Client: The target is a bacterial HEAT repeat domain-containing protein, with this sequence: MVFNLLKNESASQRIQAVNYSEELSSPDSEIIEALINTLNSDKSTNVRLAAVYSLARFKTNNKVKNAFIETLNKQDDPMIQIVIINILVEMEEVKAVDELQDLLRNKDLNEQVKKQAEMGVEVLS

The starting nanobody, numbered sequentially along its chain, is: QVQLVESGGGLVQAGGSLRLSCAASGNISNLTIMGWYRQTPGSQRELVATIALYDGNYAGNTNYVDSVKGRFTISGDNAKNTVYLQMSSLKPEDTAVYYCNLIDYNFRGFTKYRYWGQGTQVTVSS

The predicted pose of the binder on its target:
């Protein structure tokens, strides 16, 4: 059910698939990997954002933490970048500091993302 | 808890404009994502537009479904706890019930709460 809906041509249906995955109390690793793939590759910003919110529940899962760190510089939407930075700070993920500093080297960085990344470096260092 | 009240729907001729409003009340966290969905009978709700809200500031980033890009604009008014959907160049296929949606994201404990308005009818006549 969830896997098929995550490949649906409709972004609304893909969001519904993410919502269904949130009803699982202990999703298996295949569901988590599907959500990470959605985060990294879905063409719709709204679907990617839904995946971020769903994945944020797994605050102690190392695969999820690593996925957030690794995707940060690959995302081009400031809202997704800001949300991921906030999640990494709340997870107290010190490994994110290097990635945040890499992000700050981008001279074209959105000003709100810059402000959030600077806060993230300060808090996590 | 958060309550959402939509207004501004109605009947309009094709090519016309409407401005929808969604007033939010209740306890709202520092990070929220508000948006508009629409639904026709027999279909699931379709995402239309979203905007992020930070502690009285809007991030300035908006997201739209492709079918409304260039015609609809989502915006916010922090002083009134209200978001707007400015709809221009309306087409008969935009006819739907429009629902305000708010996702209240609490980073402490990584919980999120989703709230819906009651819906407001938009009808675009040819």

Consultant: Every structure and binding effect discussed here is a computational prediction rather than a measurement.

Client: What happens with I33A, Y54W and Y105R together, one in each of the nanobody's three CDR loops?

Consultant: The variant ranks worse than the starting design. Neither has a reliable placement on the target, so contacts cannot explain the drop, and no single substitution can be blamed.

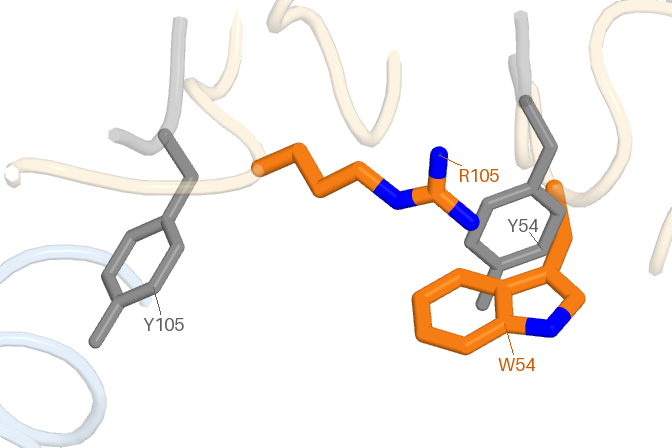
Y54W and Y105R, with the old binder overlaid on the new pose, old side chains gray and new ones orange; target residues, blue in these close-ups, are too distant to appear. These views use one predicted model apiece and draw its polar contacts as dashes; the text goes by what most predictions agree on, which may be fewer bonds.

Client: And K112R, in CDR3?

Consultant: Predicted binding is unchanged, and the pose stays uncertain. Both side chains are long and positively charged, which may be why the exchange matters little. The starting design remains the current lead.

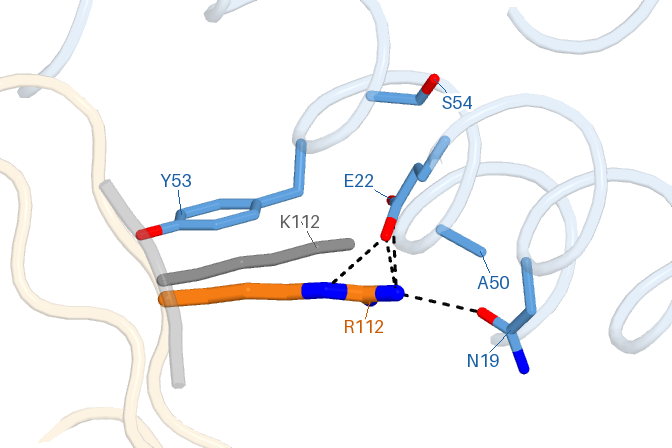
K112R with target residues N19, E22, A50, Y53 and S54.

Client: What about Y54R, in CDR2?

Consultant: It is predicted to weaken binding. A flexible, charged side chain replaces an aromatic ring, but there is no dependable pose to show why that hurts.

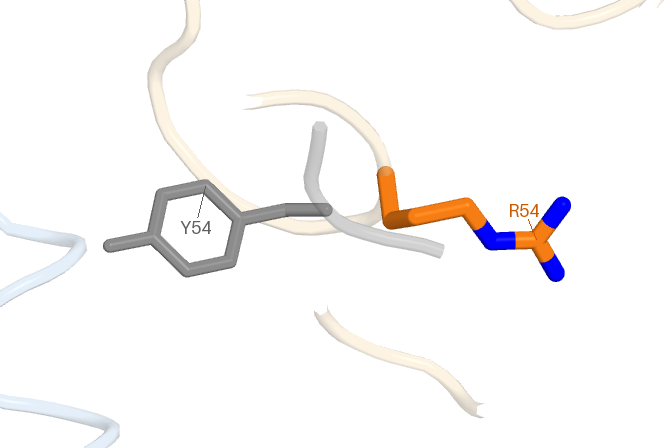
Y54R, with the old binder overlaid on the new pose and no target residue near enough to draw.

Client: How does Y105H fare in CDR3?

Consultant: It ranks worse. Histidine keeps a ring, though a smaller and more polar one. Tyrosine's broader surface may matter, but the placement is too uncertain to tell.

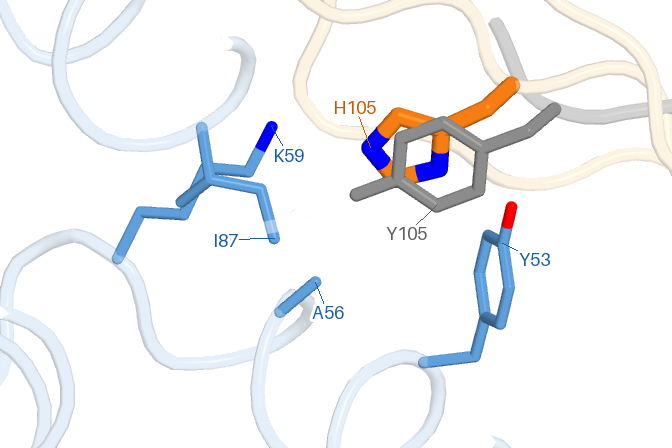
Y105H with target residues Y53, A56, K59 and I87.

Client: Suppose T50I and Y54N in CDR2 are combined with F110V in CDR3?

Consultant: Predicted binding is reduced. Two aromatic rings disappear and a small polar residue turns hydrophobic. Their effects cannot be separated, and the nanobody still has no settled position.

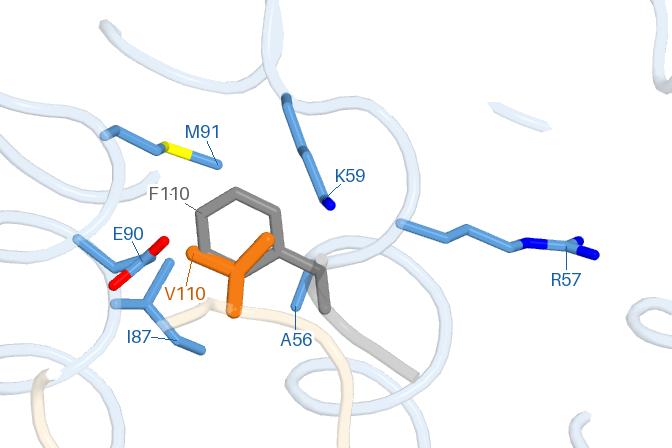
F110V with target residues A56, R57, K59, I87, E90 and M91.

Client: What does R114L do, toward the end of CDR3?

Consultant: The ranking stays about level, so it is not kept. The positive charge seems dispensable in this background, where the pose is unresolved with either residue.

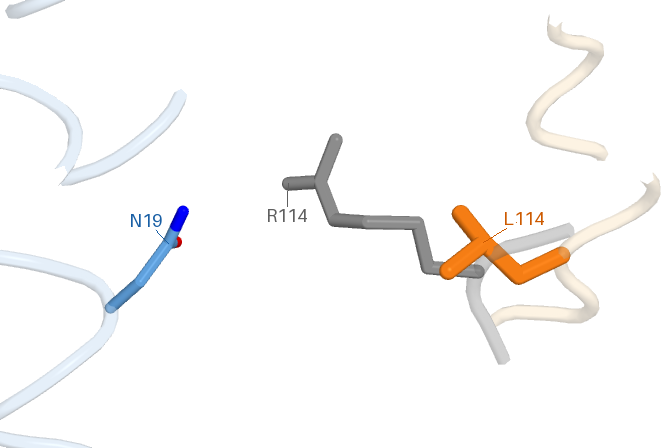
R114L with target residue N19.

Client: And F110R?

Consultant: This variant ranks worse. It puts a charge in place of a hydrophobic ring, with no trustworthy contacts to interpret on either side of the change.

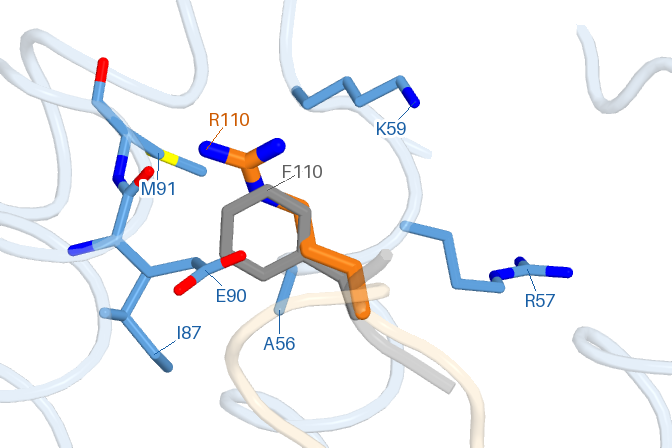
F110R with target residues A56, R57, K59, I87, E90 and M91.

Client: How about F110H at the same position?

Consultant: Predicted binding is reduced here too, again without a reliable pose. Taken with arginine, it suggests that binder position 110 dislikes polar side chains, even ring-shaped ones.

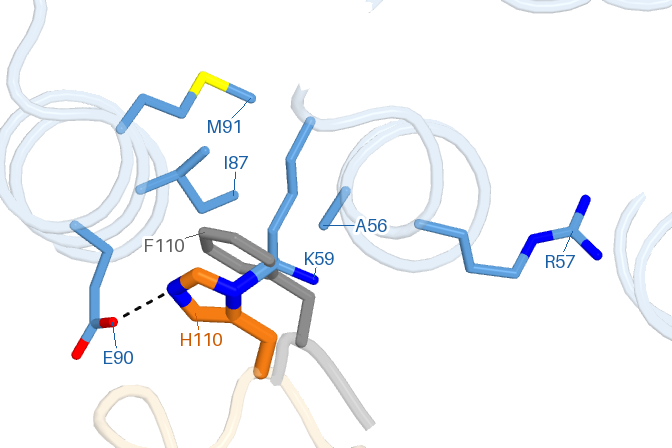
F110H with target residues A56, R57, K59, I87, E90 and M91.

Client: What comes of Y105Q?

Consultant: It is predicted to weaken binding, so the starting design is still the current lead. The pose remains doubtful, but glutamine and histidine both falling short suggests that tyrosine supplies more than hydrogen bonding, perhaps a large packing face.

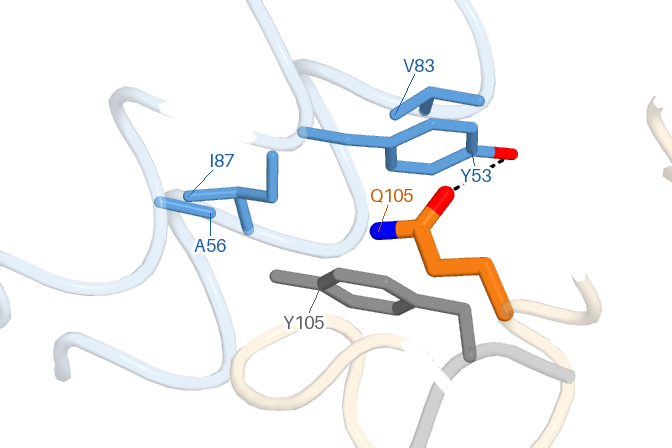
Y105Q with target residues Y53, A56, V83 and I87.

Client: What about N106L, F107L and T111S, all in CDR3?

Consultant: Predicted binding is improved, and this becomes the current lead. A credible pose now emerges. The backbone of binder L106 hydrogen-bonds to target Y53, L107 grazes target Y53, V83 and N86, and S111 lightly brushes that same tyrosine. Since the hydrogen bond uses the backbone and the other contacts are light, the gain may come from how the loop sits. The three substitutions share the credit.

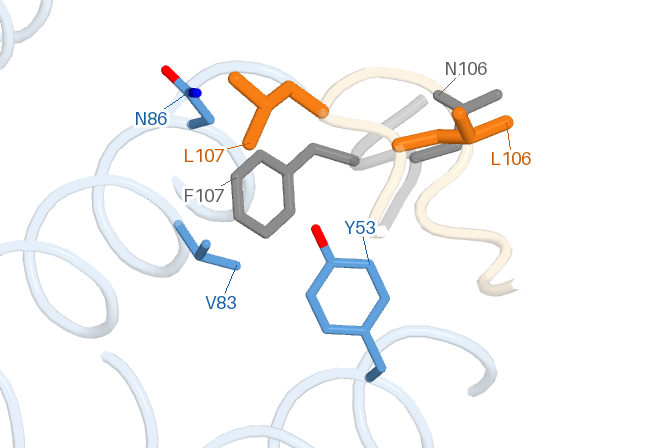
F107L and N106L with target residues Y53, V83 and N86, the old binder overlaid on the new pose.

Client: And G109V in that loop?

Consultant: It ranks worse than the current lead. Binder G109 just reaches target E90, and with valine the pose becomes unreliable again. Glycine permits tight turns and close approaches, so a branched side chain may distort the loop or crowd the target.

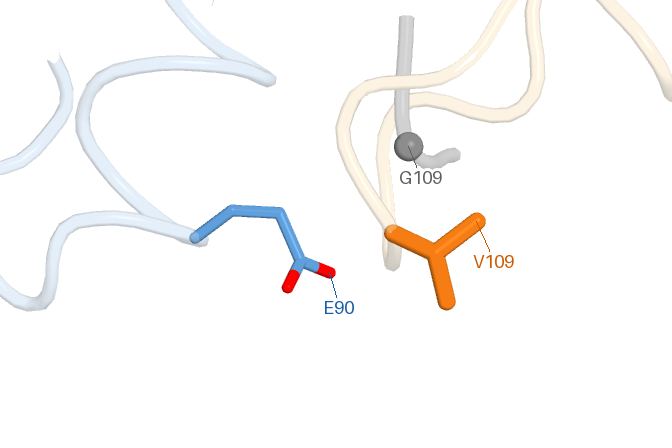
G109V with target residue E90.

Client: What does L31I do, in CDR1?

Consultant: It is predicted to strengthen binding and is carried forward. Both leucine and isoleucine rest against target M79, while a hydrogen bond from framework Q44 to target Q13 is lost. Those contacts do not explain the gain, though isoleucine's earlier branching may fit the hydrophobic surface better.

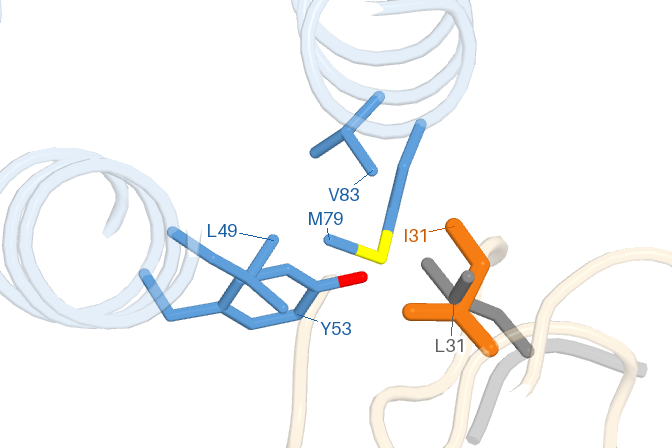
L31I with target residues L49, Y53, M79 and V83.

Client: How about A52L in CDR2 with I103V in CDR3?

Consultant: The pair ranks better and becomes the current lead. Binder L52 contacts target M79 as alanine did, but offers more hydrophobic surface. Position 103 has no consistent target contact before or after. In the framework, the backbones of R45 and L47 gain hydrogen bonds to target Q16, and N61 gains one to target T45, while binder Y54 loses its packing against target I82. The nanobody may be seated a little differently, and either substitution could be responsible.

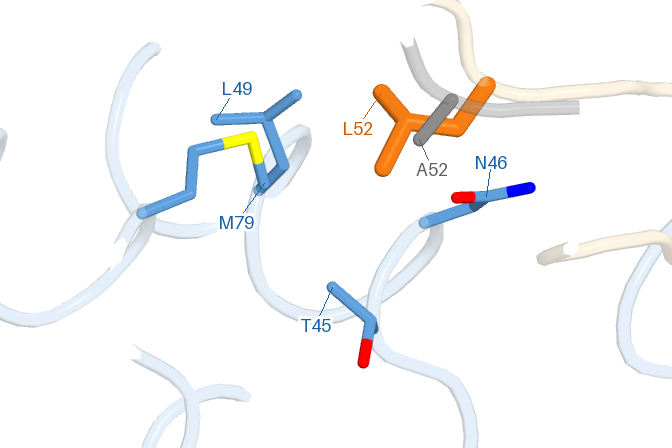
A52L with target residues T45, N46, L49 and M79.

Client: What happens with T50L, Y54F and L106M?

Consultant: Predicted binding is reduced, so the current lead stands. The pose moves. Binder position 50 trades its hydrogen bond to target N46 for packing against target M79, and the ring at binder position 54 leaves M79 for target I82 and Q112. M106 has no lasting contact, where the L106 backbone bonded to target Y53. Framework backbone bonds to target Q16 and N46 also vanish. The new hydrophobic contacts apparently fail to repay the lost polar ones, though no one substitution is isolated.

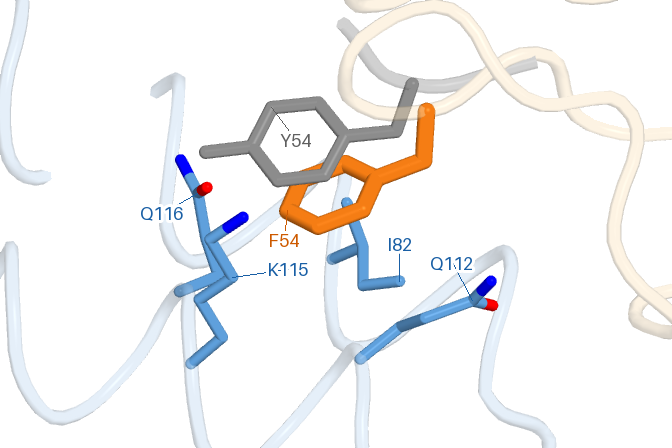
Y54F with target residues I82, Q112, K115 and Q116, the old binder overlaid on the new pose.

Client: And F110I?

Consultant: Predicted binding is improved, and the substitution is kept. Phenylalanine lies against target Y53, N86, I87 and E90. Isoleucine keeps those contacts except N86, which now forms a hydrogen bond with the backbone of binder L107. A smaller hydrophobic side chain plausibly preserves the packing while letting the loop approach. That fits the poor showing of arginine and histidine. Valine appeared only alongside other substitutions in the starting design, so its own effect is unknown.

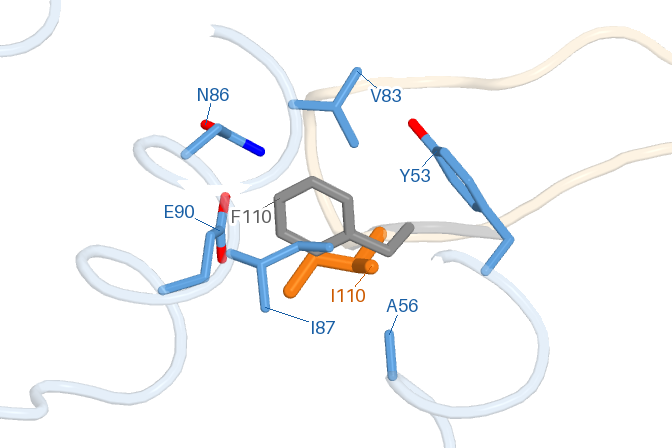
F110I with target residues Y53, A56, V83, N86, I87 and E90.

Client: Which design is best overall?

Consultant: That variant, which carries L31I, A52L, I103V, N106L, F107L, F110I and T111S. It ranks far better than the start, with moderate confidence in its predicted interface.

Its sequence is: QVQLVESGGGLVQAGGSLRLSCAASGNISNITIMGWYRQTPGSQRELVATILLYDGNYAGNTNYVDSVKGRFTISGDNAKNTVYLQMSSLKPEDTAVYYCNLVDYLLRGISKYRYWGQGTQVTVSS

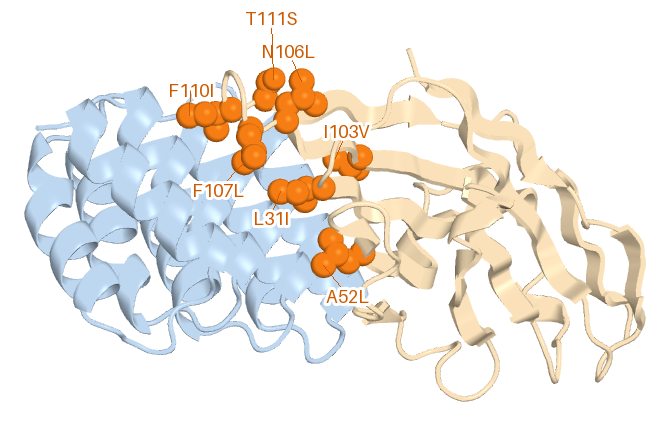
The whole final complex, with the target pale blue, the binder pale orange and side chains that differ from the start as orange spheres.

Client: So what does this target want from a binder?

Consultant: The predictions favor hydrophobic cover for two neighboring patches. Target L49 and M79 are covered by binder I31, I33, L52 and Y54. Target Y53, V83 and I87 meet CDR3, with tyrosine at 105, leucine at 107 and isoleucine at 110. That loop also makes backbone hydrogen bonds from L106, L107 and G109 to target Y53, N86 and E90, respectively.

Polar partners complete the modelled interface. Binder T50, N61 and N63 hydrogen-bond to target N46, the framework backbone at 45 and 47 holds target Q16, and binder Y37 and Q44 bond to target N19 and Y20. Binder K112 forms a salt bridge with target E22 and R114 bonds to target N19, although K112R and R114L make little difference in the starting design.

The predictions argue against arginine at binder position 54, histidine or glutamine in place of Y105, polar side chains at 110, and valine in place of G109. They also caution against adding hydrophobic contact at the expense of the hydrogen bonds to target Q16, N46 and Y53.